User: What chemical problem does this site pose? The target is an AB hydrolase-1 domain-containing protein from Actinomycetota, and the binder is a 68-residue minibinder.

Target sequence: MLALLDRLEVDRVDLGGLSLGGMVAMWLAANAPERVRRLALVCTSARPDQERMWRQRAAAVRNGGMAAIADVVVGRWFTEDFAARRPDVVAWARAMVGGTDAAGYAACCDVVATLDLEPVLPHISAPTLVVAGARDPAFPLPHTERIVAGIAGSQLAVVDAAHLASVERADIVTELLIGFYSGGGS

Starting binder: MRYILWFFSPRSFVVLGPSEKDGVYDFKVKYYRLDGDDIELLEEKFYRSKDPNSARRVLNEILQRGAS

Advisor: A binder must satisfy a strand's backbone hydrogen bonds while covering the largely hydrophobic surfaces on either side. Here the binder's first strand and the loop before it pair with target D14, G16 and L18, its sheet meets target L4 and L8, and its helix lies against target T174 and I178. All structures and binding effects discussed are computed, not measured. Each round is compared with the reference, the best design so far.

User: If the starting binder acquires Q64R, which direction would binding move?

Advisor: Probably nowhere; the prediction stays flat. On the helix, arginine keeps glutamine's contact with target A170 and adds a salt bridge to D171, while binder L63 loses target S166. The new charge pair brings no evident net gain, so the reference stands.

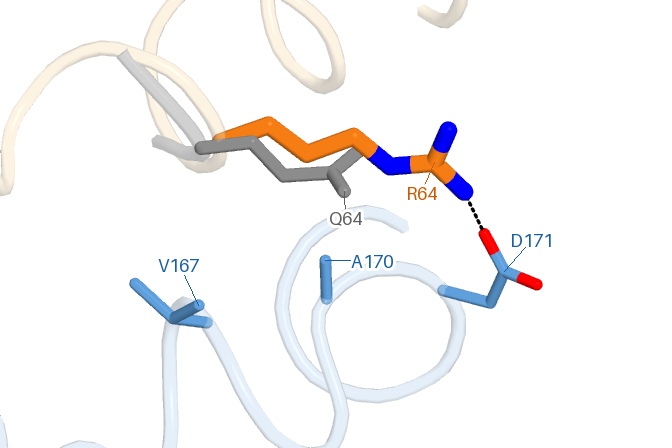
Q64R near target V167, A170 and D171, with the old side chain gray, the new one orange and target residues blue. Dashes in these pictures mark polar contacts in a single prediction; the discussion ignores those that don't recur across predictions.

User: What happens if we go with W6F and Q64R?

Advisor: Predicted binding is roughly unchanged, and neither is kept. On the first strand, the smaller ring still covers target G16 and G17 but trades V42 and L177 for L18. R64 touches target A170 without a salt bridge, and binder A67 gains target M96. Gains and losses may cancel.

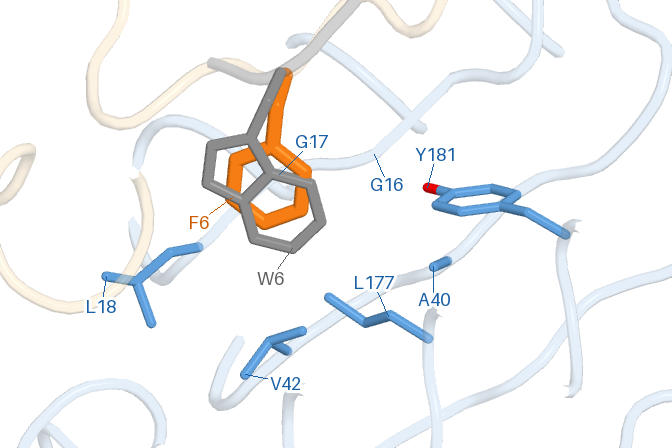
W6F among target G16, G17, L18, V42 and L177.

User: Do Y3E and L59M weaken binding?

Advisor: No, they are predicted to strengthen it, and both enter the reference. Loop position 3 loses target V10 but keeps its backbone hydrogen bond to D14. On the helix, M59 retains target I178 and exchanges L177 for T174 and Y181. Flexible methionine may fit this surface better, although neither substitution is isolated. The gain comes despite lost hydrogen bonds to the backbones of target L18 and A170.

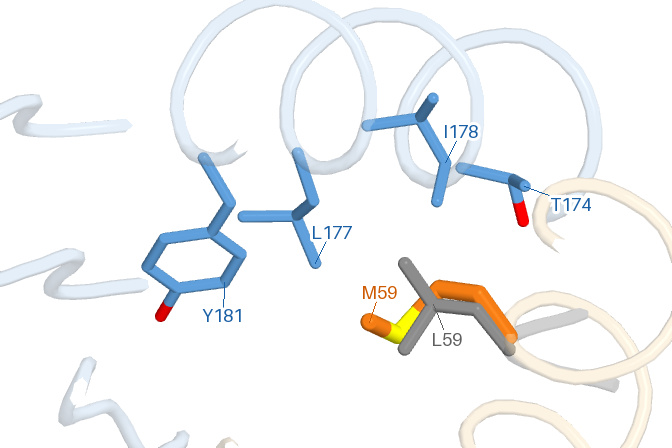
L59M beside target T174, L177, I178 and Y181.

User: Suppose the reference acquires R56F. Which way does binding go?

Advisor: Downward, the model suggests, so R56 stays. This helix position gives up its salt bridge with target E175, and the ring settles against I178 and Y181. The added hydrophobic contact apparently does not make an aromatic ring a good replacement for a polar side chain.

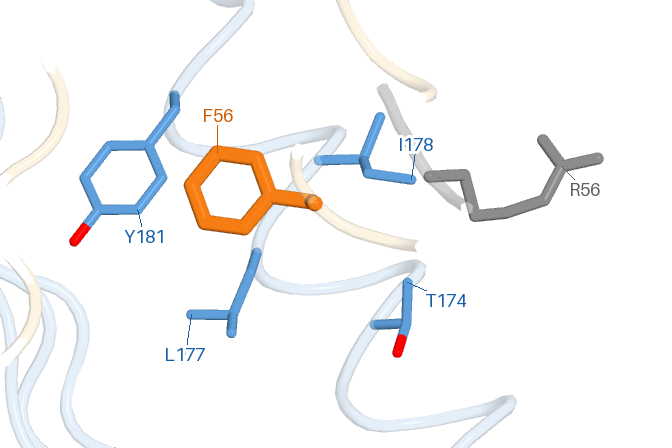
R56F near target T174, L177, I178 and Y181, with the old binder overlaid on the new pose.

User: What does V15L do to binding?

Advisor: It improves in the prediction, and L15 is carried forward. Valine on the second strand only grazes target L8, whereas the longer leucine reaches V10, plausibly filling a hydrophobic gap. Binder F7 also regains its backbone hydrogen bond with target L18, though binder L34 loses target M1.

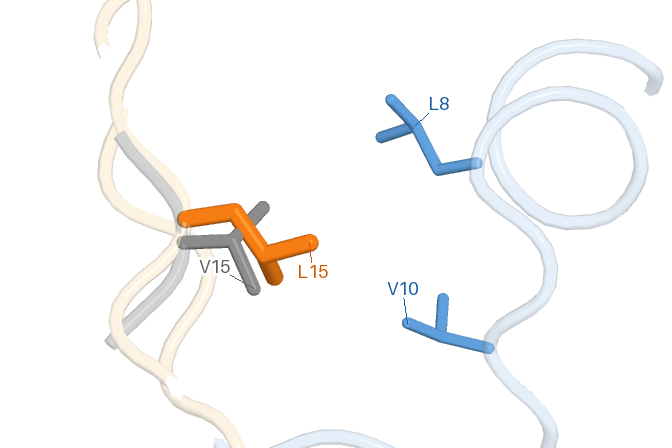
V15L beside target L8 and V10.

User: Is binding weakened by I4T with S68Q?

Advisor: Yes, as modelled, and both are dropped. T4 on the first strand keeps target Y181 and adds D14, while terminal Q68 makes fuller contact with target M96. Binder F7 loses its hydrogen bond to target L18. Threonine may be too polar against Y181, but this round cannot separate the substitutions.

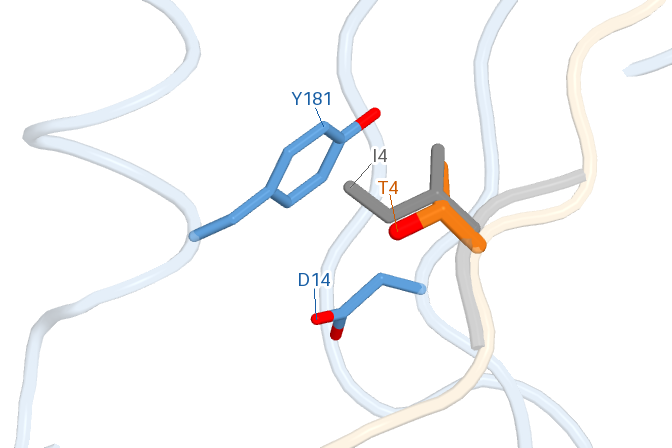
I4T beside target D14 and Y181.

User: Where would binding move with I4T and Y32F?

Advisor: Sharply downward, by prediction, so the reference holds. T4 again meets target D14 and Y181. On the third strand, F32 contacts target L8 just as tyrosine does. The missing hydroxyl may matter, but the contacts do not explain so large a drop.

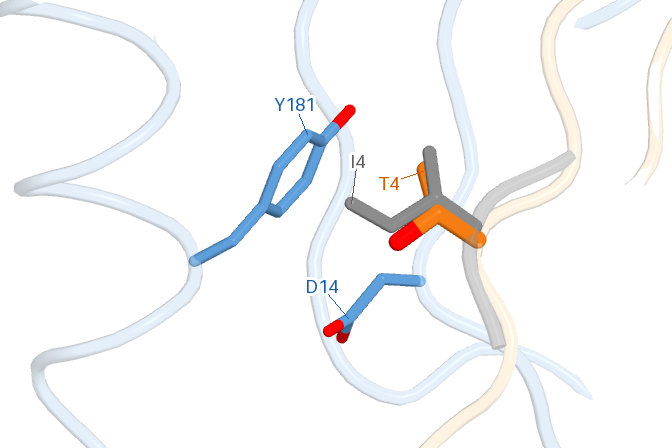
I4T with target D14 and Y181.

User: What happens with A55S and R65N?

Advisor: Computed binding gets much weaker, and neither is kept. Position 55 only skims target I178 either way, and position 65 loses a faint contact with target W92. Such marginal contacts explain little. Serine and asparagine both favor helices less than the residues they replace, so the binder's helix may suffer.

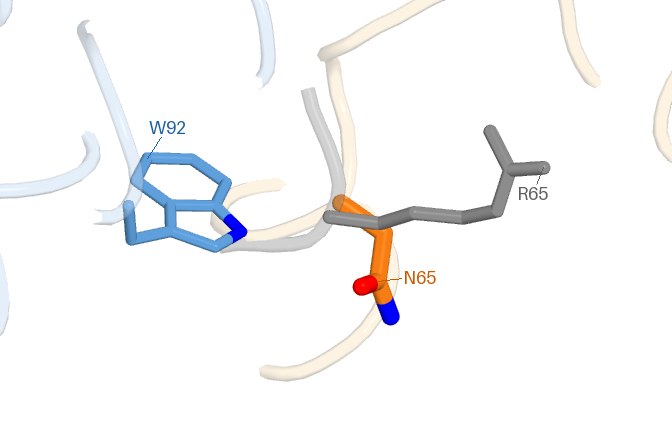
R65N near target W92.

User: Does F8T weaken binding?

Advisor: Yes, it is expected to, and F8 stays. Either side chain on this first-strand position only brushes target L18 and G21, but neighboring binder F7 loses target L28. The ring may help position the strand or support the binder's fold.

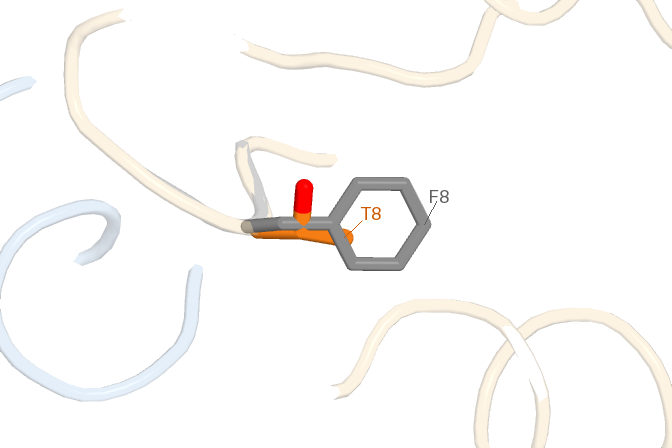
F8T, with no target residue close enough to be drawn.

User: If the reference takes D37N and R56Q, which way would binding shift?

Advisor: Probably neither way; the prediction is level and the reference unchanged. Loop residue N37 preserves the backbone hydrogen bond to target R7. Q56 keeps target I178 but loses the E175 salt bridge, and binder N60 loses its hydrogen bond to target T174. Neither interaction looks indispensable, though a new contact from binder A55 to target I178 may compensate.

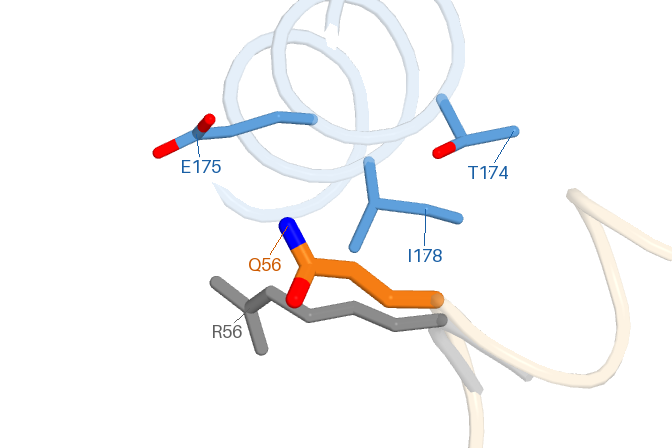
R56Q near target T174, E175 and I178.

User: How does binding respond to Y32M and R65M?

Advisor: It gets weaker in the model, so both are discarded. M32 still meets target L8, M65 remains at the fringe of target W92, and binder L5 loses target V13. Simply keeping a hydrophobic group against L8 may not suffice, but either substitution could be responsible.

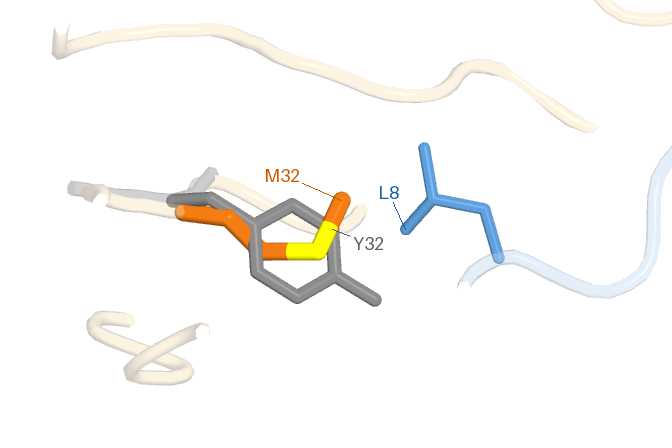
Y32M beside target L8.

User: Does S68Q alone weaken binding?

Advisor: No, predicted binding looks unaffected, and S68 stays. The terminal residue goes from glancing off target M96 to resting against W92, with no evident benefit. This points toward I4T as the liability in their earlier pairing.

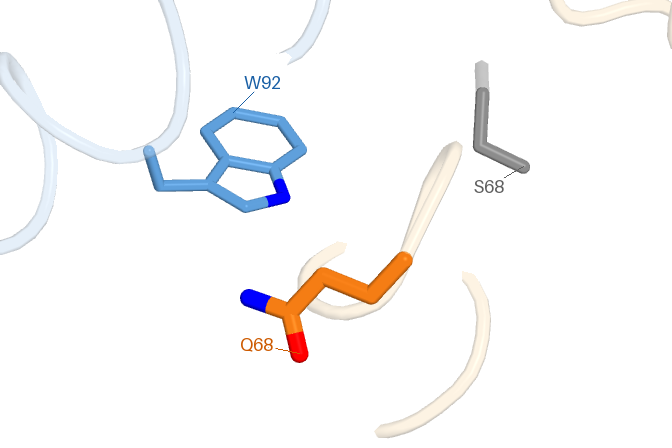
S68Q near target W92, with the old binder overlaid on the new pose.

User: Imagine the reference with L15V and F46Y. Which direction does binding take?

Advisor: Downward, most likely, going by the prediction, and neither is adopted. Back at valine, binder position 15 loses target V10 and only grazes L8, while position 46 on the fourth strand has no lasting target contact with either ring. Hydrogen bonds to target L18 and T174 disappear, although binder R11 gains a salt bridge to target D101. The result fits the earlier benefit of leucine, but F46Y could contribute.

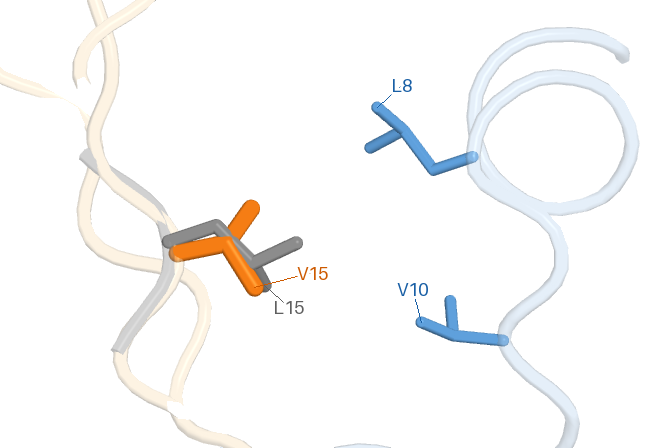
L15V beside target L8 and V10.

User: With L15 now in the reference, what happens if we go with R56F?

Advisor: Predicted binding gets weaker again, so R56 remains. The ring now lies against target D171, T174 and E175, losing I178 and the salt bridge. Since glutamine is tolerated alongside D37N, the trouble may be a bulky nonpolar ring in polar surroundings more than the lost charge.

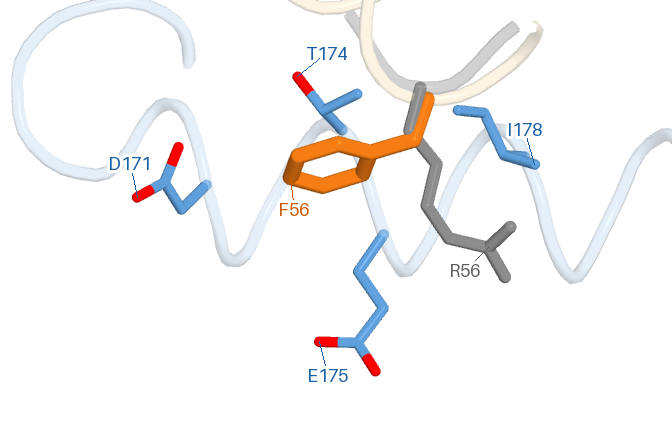
R56F near target D171, T174, E175 and I178.

User: Does I4T by itself weaken binding?

Advisor: Yes, in the model it does, and I4 stays. Threonine once more touches target Y181 and D14, and binder E3 picks up target V10, yet the extra contacts bring no reward. With the substitution isolated, the likely reading is that isoleucine's larger, wholly nonpolar side chain covers the Y181 ring better.

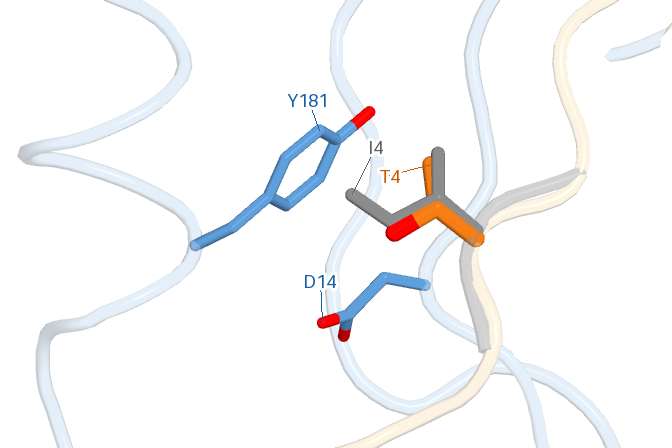
I4T next to target D14 and Y181.

User: Were the reference to acquire F7Y, where would binding go?

Advisor: Probably nowhere; computed binding stays flat, and F7 is retained. Tyrosine keeps the first strand's backbone hydrogen bonds to target G16 and L18 and still meets target L15, G21 and V24, but it exchanges L4 and L28 for M1. This hydrophobic patch seems to accommodate the hydroxyl without gaining from it.

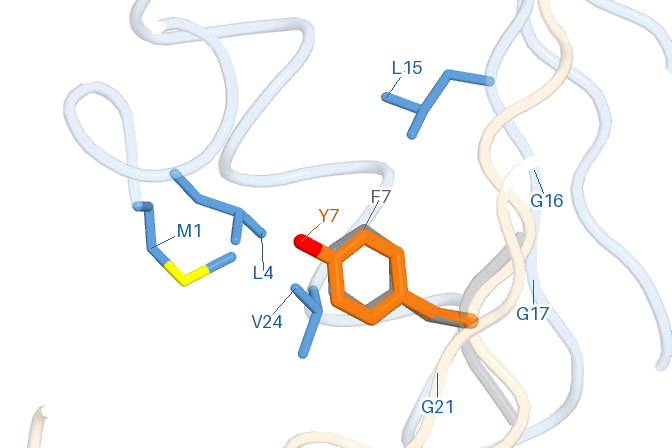
F7Y among target M1, L4, L15, G21 and V24.

User: What becomes of binding with E3N and A67E?

Advisor: Nothing really; the prediction is roughly unchanged, and neither is carried forward. N3 makes the same backbone hydrogen bond with target D14, which suggests that this loop position does not need a negative charge. Near the binder's end, E67 reaches target M96 more fully than alanine does, with no apparent net benefit.

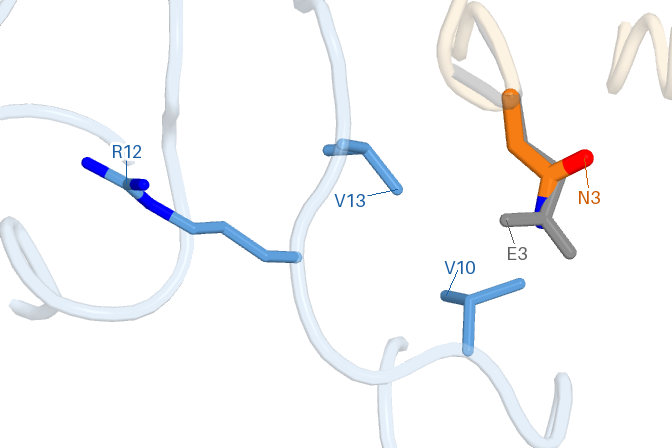
E3N near target V10, R12 and V13.

User: Do R56F and N60S together weaken binding?

Advisor: Yes, they are predicted to, and the reference stands. F56 contacts target D171, T174, E175 and I178 but cannot form the salt bridge. A helical turn away, the shorter S60 still touches target T174 but loses the hydrogen bond to it. R56F is already unfavorable alone, so the share due to N60S is unclear.

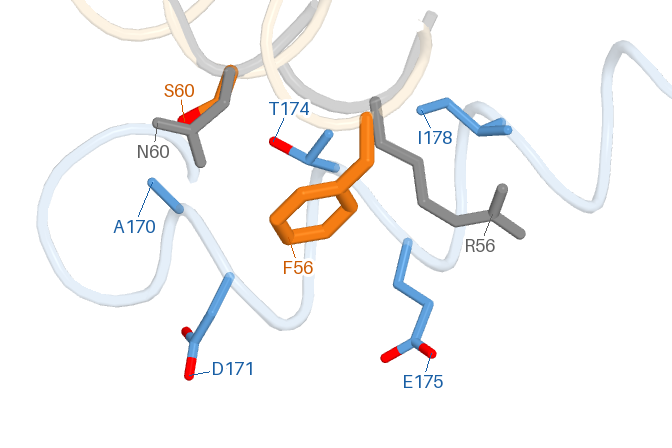
R56F and N60S near target A170, D171, T174, E175 and I178.

User: Which design comes out best overall?

Advisor: The one carrying Y3E, V15L and L59M. It is predicted to bind far better than the starting binder, and its interface is modelled with confidence.

Final binder: MREILWFFSPRSFVLLGPSEKDGVYDFKVKYYRLDGDDIELLEEKFYRSKDPNSARRVMNEILQRGAS

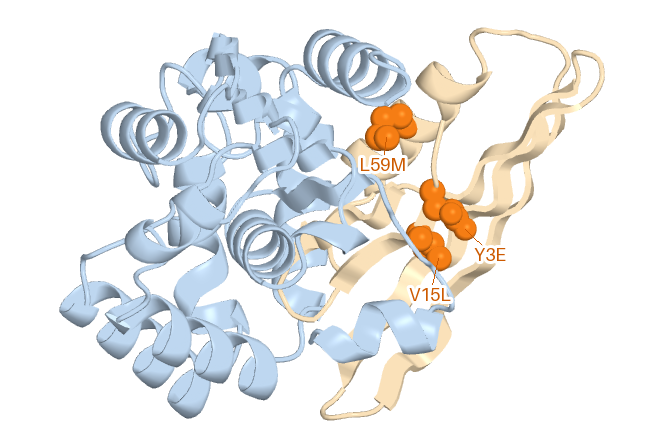
The whole final complex, with the target pale blue, the binder pale orange and the side chains that differ from the start as orange spheres.

User: So what does this target want from a binder?

Advisor: The predictions favor backbone pairing with target D14, G16 and L18, surrounded by large hydrophobic side chains. Binder I4 covers target Y181, L5 meets target V13 and L15, W6 lies over target G16 and G17, and F7 reaches target G21 and V24. Other aromatic rings appear tolerated at positions 6 and 7. Across the sheet, binder F13, Y32 and I39 cover the target helix bearing L4 and L8, and position 15 favors leucine, long enough to reach target V10.

On the binder's helix, M59 and L63 supply nonpolar contact with target T174, L177 and I178, though the gain with methionine is seen only together with Y3E. Position 56 favors a long polar side chain, arginine or probably glutamine, near target E175.

The predictions argue against threonine at binder positions 4 or 8 and phenylalanine at 56. They also suggest caution with Y32, A55 and R65, whose replacements fare poorly but appear only in pairs. Extra peripheral contacts from positions 64, 67 and 68 bring no predicted gain.